# Refining an antibody Fv against ribosomal protein uL29

The target is bacterial large ribosomal subunit protein uL29: MKYSEIKTKDNDKLLELLLELKRESFNLRVQKPLGKLQNTARLRIVKRSIAKVKTLLEQRLKVVGEKGNA

The starting Fv, numbered sequentially along its heavy (H:) and light (L:) chains, is: VH: EVQLLESGGGLVQPGGSLRLSCAASGFTFSNSIMSWVRQAPGKGLEWVSAIMSSSSKIYYADSVKGRFTISRDNSKNTLYLQMNSLRAEDTAVYYCAKHTLIGLYWGQGTLVTVSS VL: DIQMTQSPSSLSASVGDRVTITCRASQSIDDDLNWYQQKPGKAPKLLIYAASKLASGVPSRFSGSGSGTDFTLTISSLQPEDFATYYCQQDFDGIMLTFGQGTKVEIK

Computed backbone of the complex, before any changes:
Amino acid sequence: MKYSEIKTKDNDKLLELLLELKRESFNLRVQKPLGKLQNTARLRIVKRSIAKVKTLLEQRLKVVGEKGNA
Amino acid sequence: EVQLLESGGGLVQPGGSLRLSCAASGFTFSNSIMSWVRQAPGKGLEWVSAIMSSSSKIYYADSVKGRFTISRDNSKNTLYLQMNSLRAEDTAVYYCAKHTLIGLYWGQGTLVTVSS
Amino acid sequence: DIQMTQSPSSLSASVGDRVTITCRASQSIDDDLNWYQQKPGKAPKLLIYAASKLASGVPSRFSGSGSGTDFTLTISSLQPEDFATYYCQQDFDGIMLTFGQGTKVEIK
């Protein structure tokens, strides 16, 4: 998942993407004990994608807070 | 500003049907995740159903599966809850809610009374 | 489903008291827990999100702590306007939400 693909999304679309990624991550973690190699690579990609989306959303919340405090 | 206005509540007999509506404004409704949350008189909050920005992903609490249908019309900025096979335990104030990064934004609620 | 168990169901306290409300999840929800305040006849109002982060405009006497399965809402010095019912709510799935049964706080 590229940062350029997500940086222009509004907060509601980013939230929806985050929740979809969280659900995929949960499903893959249930499958991991079964030794599926493709799931291991995908799980890493999904976890990194979650981190990128969370970072962007926290930055957006921080900007609003800084403007409200200034 | 975000505004959510529920309507369609009223008195209905057990086994009856009722359709709730929620008119939304102040945000891009077609991008949002929406929920219904209910509260029986003197009781706590219970999540009922959620619908993703497209109607293709829909979720229900076990207590309402098979009886309630959530839907949305993104061209009218309106969320719906079709309630069938109503029971006395469905009596509650029903809130329309918008998902946000920091929790739910709530409407004012509409009362549904199911009385034999 | 993730079940949320809240305690106590009600309490009475005096102005200035420290009040503590607890919430337990049936499985780990990391820090994905919100706290709401609800006054009679009104929709719930967000107090705390992500277990410990104060929502905008909420007084600093409110605080949240915990992660995993055990969470706490604390009011450091209870005020008359804090008479309300408080709910925890898991946000781990973010879509299929569940709430605690509520804690009614009464001011003596």
């Amino acid at each position: 998942m590229k940062y350029s693909e997500i940086k222009t999304k509004d907060n509601d679309k980013l939230l929806e993407l985050l929740l979809e990624l969280k659900r995929e991550s949960f499903n893959l973690r249930v499958q991991k004990p079964l030794g599926k190699l493709q799931n291991t690579a995908r799980l890493r990609i999904v976890k990194r994608s979650i981190a990128k989306v969370k970072t962007l959303l926290e930055q957006r919340l921080k900007v609003v807070g800084e403007k409200g405090n200034a | 500003e975000v505004q959510l206005l529920e309507s369609g509540g009223g008195l209905v007999q057990p086994g009856g049907s009722l359709r709730l509506s929620c008119a939304a404004s102040g945000f891009t409704f077609s991008n949002s995740i929406m929920s219904w949350v209910r509260q029986a008189p003197g009781k706590g909050l219970e999540w009922v159903s959620a619908i993703m920005s497209s109607s293709s992903k829909i979720y229900y609490a076990d207590s309402v599966k098979g009886r309630f249908t959530i839907s949305r019309d993104n061209s009218k900025n309106t969320l719906y809850l079709q309630m069938n096979s109503l029971r006395a335990e469905d009596t509650a104030v029903y809130y329309c809610a918008k998902h946000t990064l920091i929790g739910l934004y709530w409407g004012q609620g509409t009362l549904v009374t199911v009385s034999s | 489903d993730i079940q949320m168990t809240q305690s106590p169901s009600s309490l009475s306290a005096s102005v200035g008291d420290r009040v503590t409300i607890t919430c337990r999840a049936s499985q780990s929800i990391d820090d994905d827990l919100n706290w709401y305040q609800q006054k009679p006849g009104k929709a719930p109002k967000l107090l705390i999100y992500a277990a410990s982060k104060l929502a905008s405009g909420v007084p600093s006497r409110f605080s949240g702590s915990g992660s995993g399965t055990d969470f706490t809402l604390t009011i450091s010095s209870l005020q008359p306007e804090d008479f309300a019912t408080y709910y925890c709510q898991q946000d781990f799935d973010g879509i299929m939400l569940t709430f605690g049964q509520g804690t009614k706080v009464e001011i003596k």

All structures and changes in binding described here come from computational prediction, and none is a laboratory measurement.

1. What happens with H:p.Ile33Val, which trims a CDR-H1 isoleucine lying against target Leu15, Glu16 and Leu19? The predicted effect is positive, and this design becomes the template, the best so far and the basis for the next round. Valine keeps Glu16 and Leu19 but releases Leu15. Elsewhere, H:His99 meets target Leu19, while L:Asp93 and L:Met96 settle against target Arg23 in place of H:Tyr59. The smaller side chain may let neighboring loops sit closer.

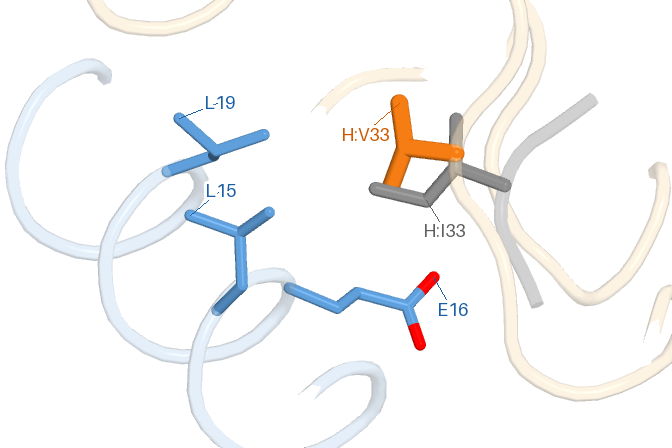
H:p.Ile33Val is shown with the old side chain in gray, the new one in orange, and target Leu15, Glu16 and Leu19 in blue. These views use one predicted model apiece and draw its polar contacts as dashes; the text goes by what most predictions agree on, which may be fewer bonds.

2. In CDR-L3, L:Ile95 also rests on target Leu19, so what does L:p.Ile95Pro do? The modelled interaction gets stronger, and the replacement joins the template. Proline holds on to Leu19, and H:Tyr59 regains target Arg23. A more compact residue probably fits this spot better than branched isoleucine.

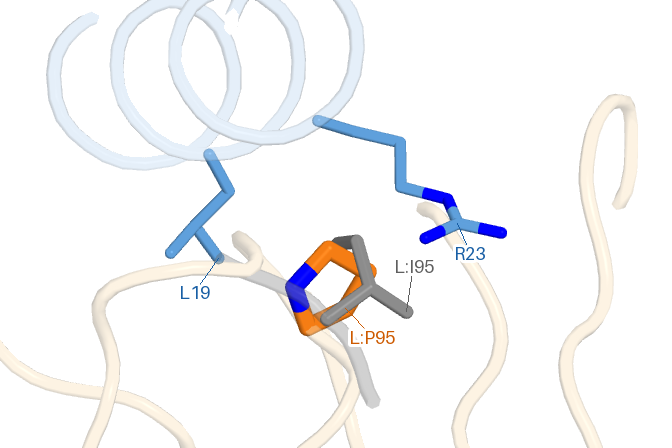
L:p.Ile95Pro appears beside target Leu19 and Arg23.

3. L:Asp93 lies against target Arg23 and Phe26 and forms a salt bridge with the arginine. What if L:p.Asp93Asn removes its charge? Predicted binding is about the same, and the template stays. Asparagine touches both residues and hydrogen-bonds to Arg23, which may make up for the lost bridge.

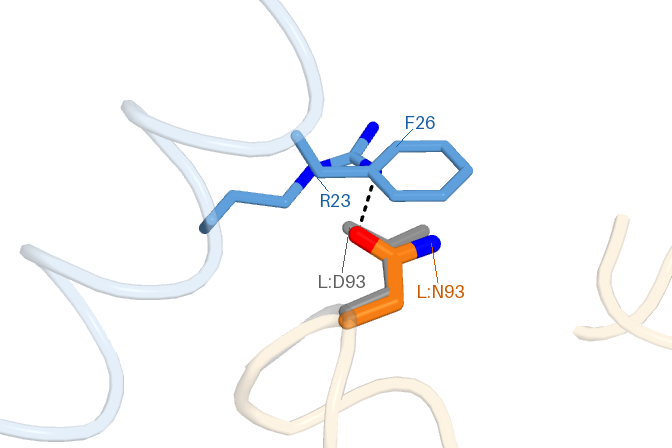
L:p.Asp93Asn is drawn with target Arg23 and Phe26.

4. How does H:p.Leu101Asp fare, putting a charge where a CDR-H3 leucine touches target Asn11, Leu15, Leu57 and Leu61? The predicted effect is neutral, so leucine remains. Aspartate keeps only Leu57. Losing so much nonpolar contact might be expected to cost something, and the contacts do not explain why it does not.

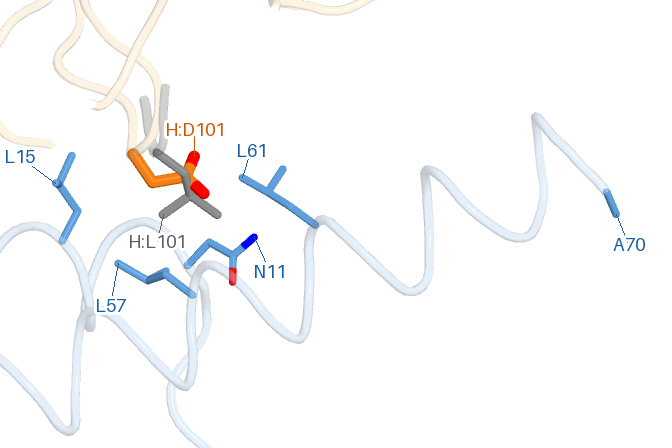
H:p.Leu101Asp is shown among target Asn11, Leu15, Leu57 and Leu61.

5. Next door, H:Ile102 leans on target Leu61. Does shortening it with H:p.Ile102Val matter? The modelled interaction hardly changes, and the template keeps isoleucine. Valine still reaches Leu61, suggesting that the extra carbon adds little.

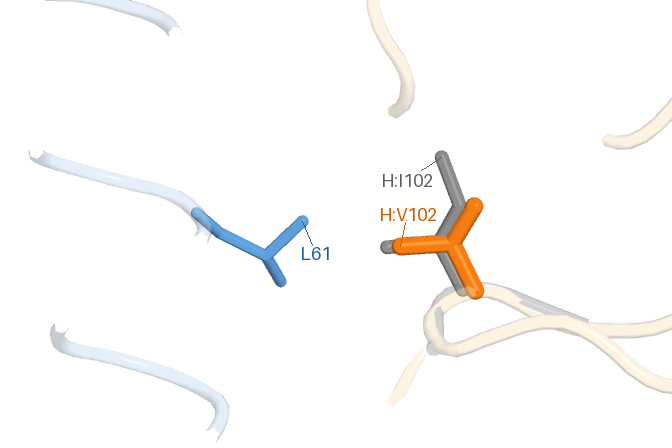
H:p.Ile102Val is seen next to target Leu61.

6. What follows from H:p.Asn31Leu, given that this CDR-H1 asparagine hydrogen-bonds to target Asp10 and touches Lys13? Predicted binding holds level, and the replacement is set aside. Leucine lies against both residues without the hydrogen bond, so that bond is either worth little or offset by the new contact.

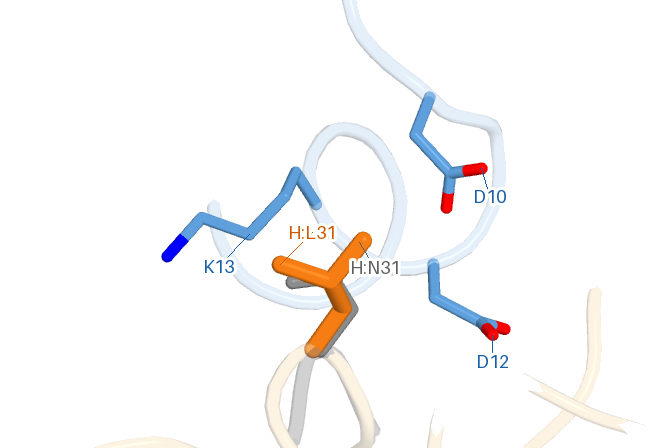
H:p.Asn31Leu appears with target Asp10, Asp12 and Lys13.

7. L:Gly94 only grazes target Leu19, Lys22 and Arg23. What does an aromatic ring do here, in L:p.Gly94Tyr? This design is predicted to bind more weakly, and glycine stays. Tyrosine presses against Leu19 and Lys22, but H:His99 loses Leu19, and L:Asp93 and L:Met96 no longer nestle against Arg23. These are the contacts gained in round 1, so the ring may wedge the surfaces apart, or the loop may need glycine's backbone freedom.

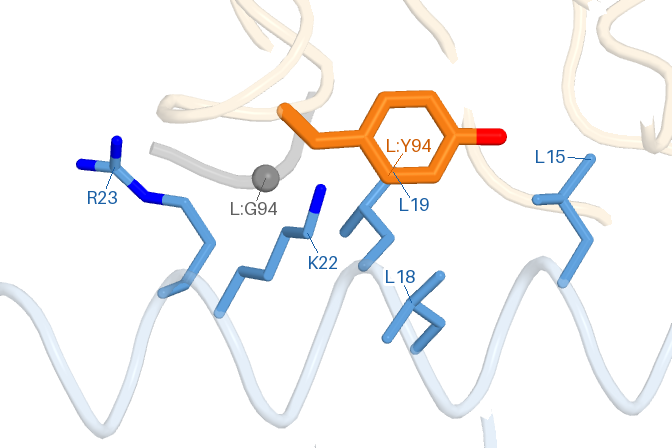
L:p.Gly94Tyr is drawn with target residues including Leu19, Lys22 and Arg23.

8. What about H:p.Thr100Ser, at a CDR-H3 threonine that just brushes target Leu15 and Ala70? The prediction is essentially unchanged, as is the template. Serine still skims Leu15, and neighboring H:Leu101 loses target Asn11. The threonine's methyl group seems to contribute little.

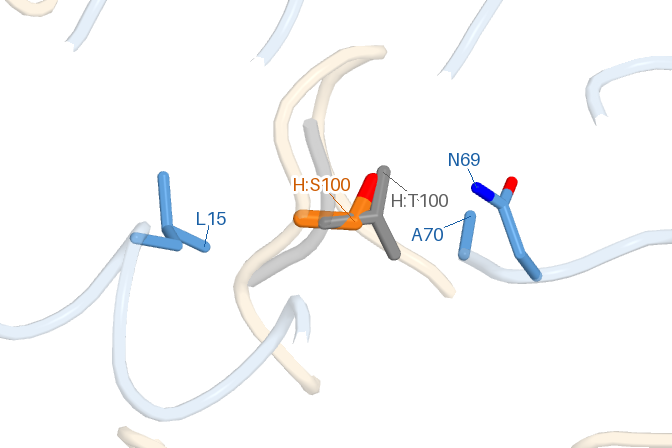
H:p.Thr100Ser is shown near target Leu15, Asn69 and Ala70.

9. L:Asp91 holds target Lys22 by a salt bridge and a backbone hydrogen bond. What happens when L:p.Asp91Gly takes the side chain away? The modelled interaction is about as strong as before, and aspartate is retained. The backbone bond survives, while the bridge goes and L:Tyr49 loses target Leu61. The bridge appears dispensable, perhaps because L:Asp32 also pairs with Lys22.

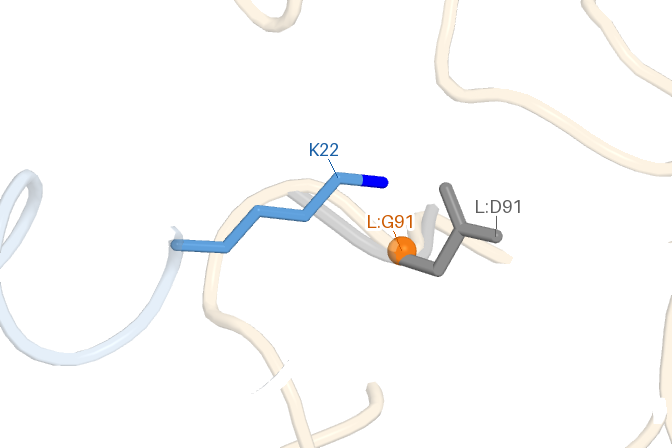
L:p.Asp91Gly is pictured with target Lys22.

10. Does the answer differ with L:p.Asp91Asn, which gives that same partner of target Lys22 a neutral side chain of similar shape? Again the predicted effect is neutral, and the template stands. Asparagine makes only the backbone hydrogen bond, supporting the idea that charge is optional here.

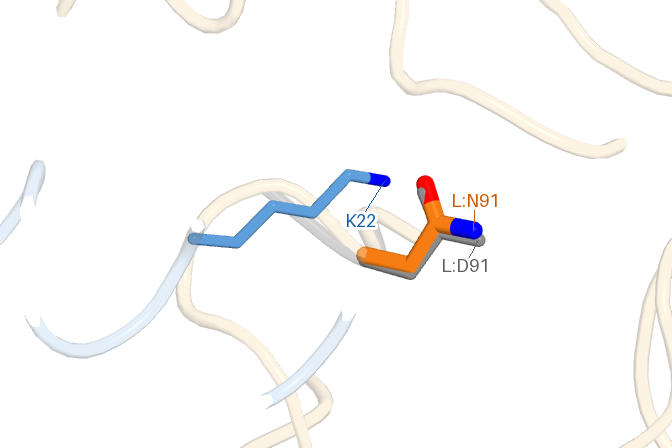
L:p.Asp91Asn appears alongside target Lys22.

11. H:Leu101 still touches target Asn11, Leu15, Leu57 and Leu61 in the template. What comes of H:p.Leu101Tyr? The design is predicted to bind more tightly and becomes the new template. Tyrosine keeps Leu57, trades the other contacts for target Leu18, Lys54 and Glu58, and hydrogen-bonds to Glu58. L:Tyr49 also gains a hydrogen bond to Glu58, while L:Met96 slips from target Arg23. The likely advantage is a long ring with a hydroxyl tip, reaching partners that neither leucine nor aspartate engages.

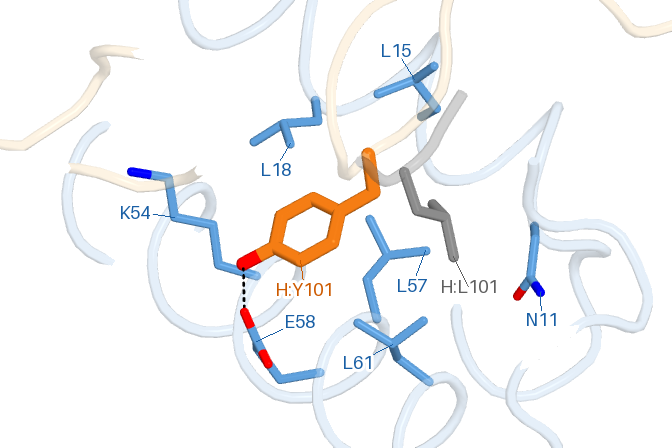
H:p.Leu101Tyr is shown among target residues including Leu18, Lys54, Leu57 and Glu58.

12. How much does the proline ring resting on target Leu19 matter, if L:p.Pro95Ala removes it? Predicted binding scarcely moves, and proline is carried on. Alanine makes only glancing contact with Leu19. The gain in round 2 may therefore owe more to shedding isoleucine's bulk than to proline's rigidity.

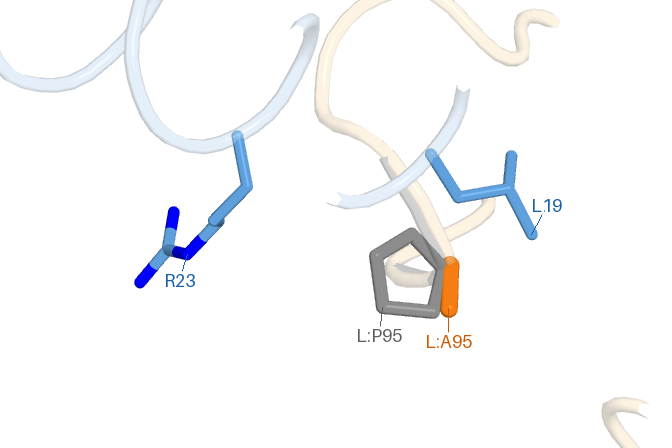
L:p.Pro95Ala is drawn beside target Leu19 and Arg23.

13. In CDR-L1, L:Asp30 forms a salt bridge with target Arg29. What is the effect of L:p.Asp30Gln? The model shows no real difference, so the template is unaltered. Glutamine only just reaches Arg29. Water competes well for exposed charges, which may be why this bridge counts for little.

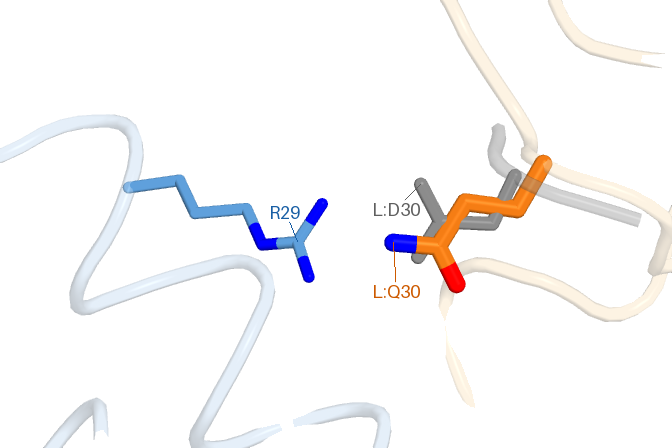
L:p.Asp30Gln is seen with target Arg29.

14. Returning to the asparagine that hydrogen-bonds to target Asp10 and touches Lys13, what does a positive charge bring, through H:p.Asn31Lys? The predicted effect is neutral, and asparagine stays. Lysine forms a salt bridge with Asp10 and still lies along Lys13. With polar, nonpolar and charged residues faring alike, this position seems permissive.

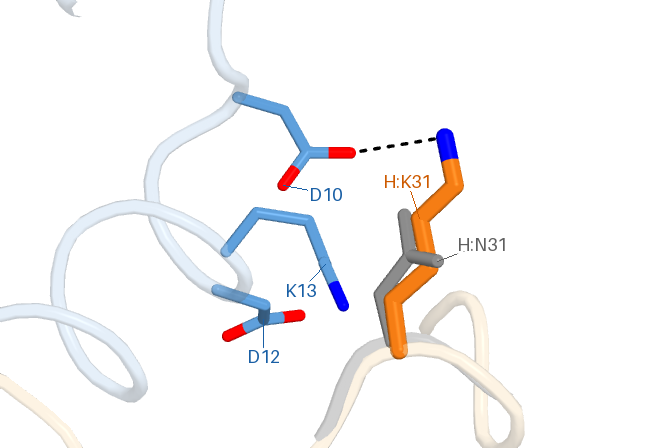
H:p.Asn31Lys is pictured near target Asp10, Asp12 and Lys13.

15. L:Met96 now has only faint contact with target Arg23. Does L:p.Met96Leu make a difference? The modelled interaction stays much the same, and the replacement is not kept. Both the leucine and L:Pro95 come to rest against Arg23, but extra contact with this flexible side chain apparently earns little by itself.

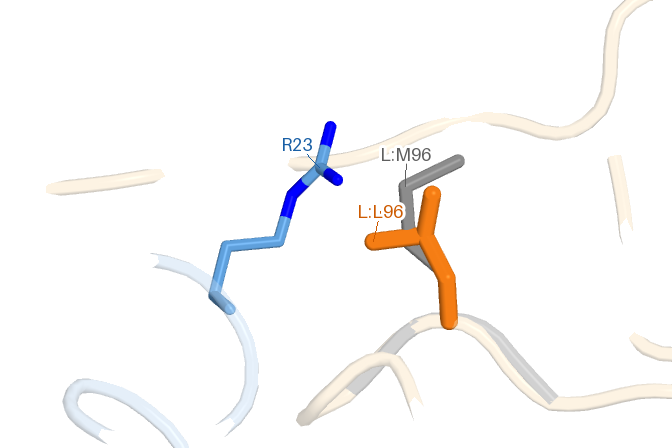
L:p.Met96Leu is shown next to target Arg23.

16. What if H:p.Lys98Arg exchanges one basic residue for another at the CDR-H3 salt bridge to target Asp12? Binding is predicted to be similar, and lysine remains. Arginine makes the same bridge, so either positive group seems to serve.

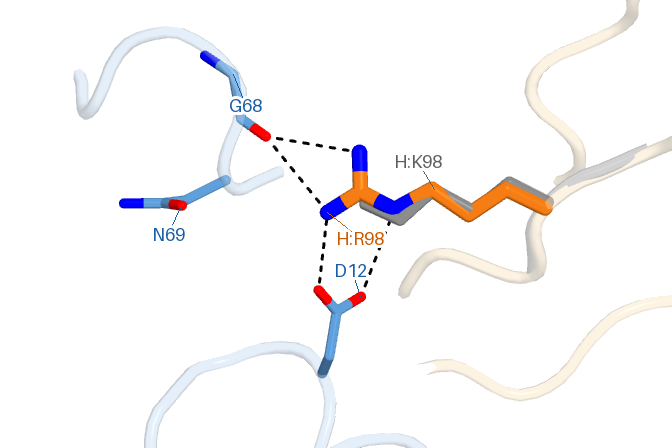
H:p.Lys98Arg appears with target Asp12, Gly68 and Asn69.

17. How does a large ring fare in H:p.Thr100Phe, where threonine lightly touches target Leu15 and Ala70? There is no appreciable predicted change, and the template keeps threonine. Phenylalanine reaches target Glu66 and Gly68, while H:Tyr101 loses target Lys54. The gain and loss may cancel, or contacts so near the target's C-terminus may be worth little.

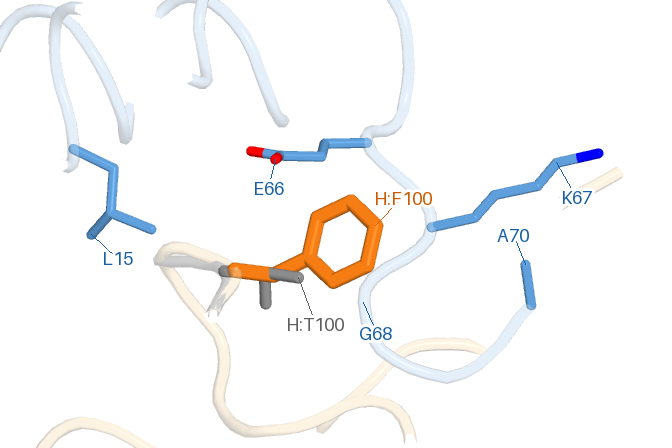
H:p.Thr100Phe is drawn with target residues including Leu15, Glu66, Gly68 and Ala70.

18. What does L:p.Asp91Thr do, placing a branched, neutral residue at the salt bridge and backbone hydrogen bond to target Lys22? Predicted binding is comparable, so aspartate stays. Threonine preserves only the backbone bond, L:Met96 regains target Arg23, and H:Tyr101 loses target Lys54. Every residue tried here keeps that backbone bond, which may explain the tolerance.

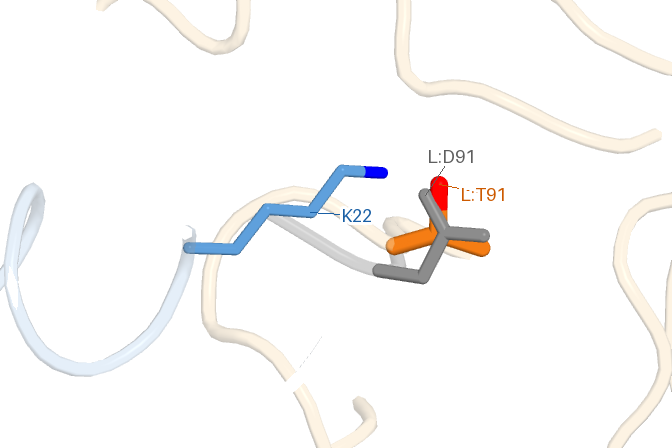
L:p.Asp91Thr is shown beside target Lys22.

The best design overall carries H:p.Ile33Val, L:p.Ile95Pro and H:p.Leu101Tyr, and it is predicted to bind far more tightly than the starting Fv, with a confidently modelled interface.

Its sequence is: VH: EVQLLESGGGLVQPGGSLRLSCAASGFTFSNSVMSWVRQAPGKGLEWVSAIMSSSSKIYYADSVKGRFTISRDNSKNTLYLQMNSLRAEDTAVYYCAKHTYIGLYWGQGTLVTVSS VL: DIQMTQSPSSLSASVGDRVTITCRASQSIDDDLNWYQQKPGKAPKLLIYAASKLASGVPSRFSGSGSGTDFTLTISSLQPEDFATYYCQQDFDGPMLTFGQGTKVEIK

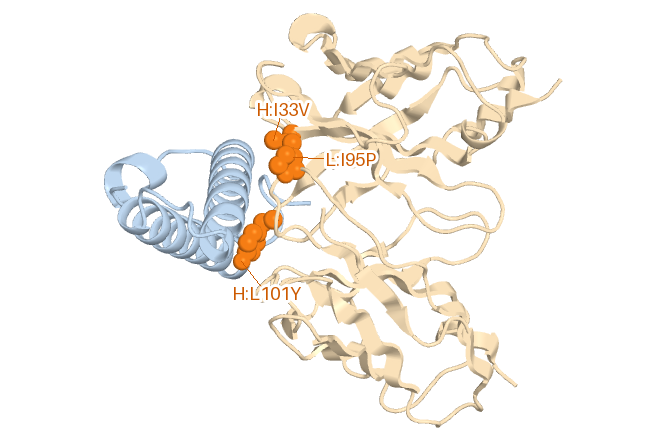
The whole final complex is shown with the target in pale blue, the binder in pale orange, and the side chains that differ from the start as orange spheres.

What, then, does this target want from a binder? On its largely helical surface, the predictions favor compact residues around target Leu19: valine at H:33, proline or alanine at L:95, and glycine at L:94. At H:101 they favor tyrosine, which spans target Leu18, Lys54 and Leu57 and hydrogen-bonds to Glu58. Beside it, either isoleucine or valine at H:102 covers target Leu61.

Around these positions, the modelled interface matches charges. A basic residue at H:98 meets target Asp12, L:Lys53 meets target Glu58, and light-chain aspartates face target Lys22, Arg23, Arg29 and Lys54. The charges at L:30, L:91 and L:93 can each be removed at little predicted cost, though removing them together is untested. H:Met52 and H:Ser53 at target Glu16, and L:Phe92 at target Phe26 and Arg29, also form part of the interface, but no round probes their worth.

The predictions argue against bulk near target Leu19, whether tyrosine at L:94 or isoleucine at H:33 or L:95. They also offer no reward for the new contacts made at H:31, H:100 or L:96. What they favor is a side chain that suits its own site while letting its neighbors sit well against the target.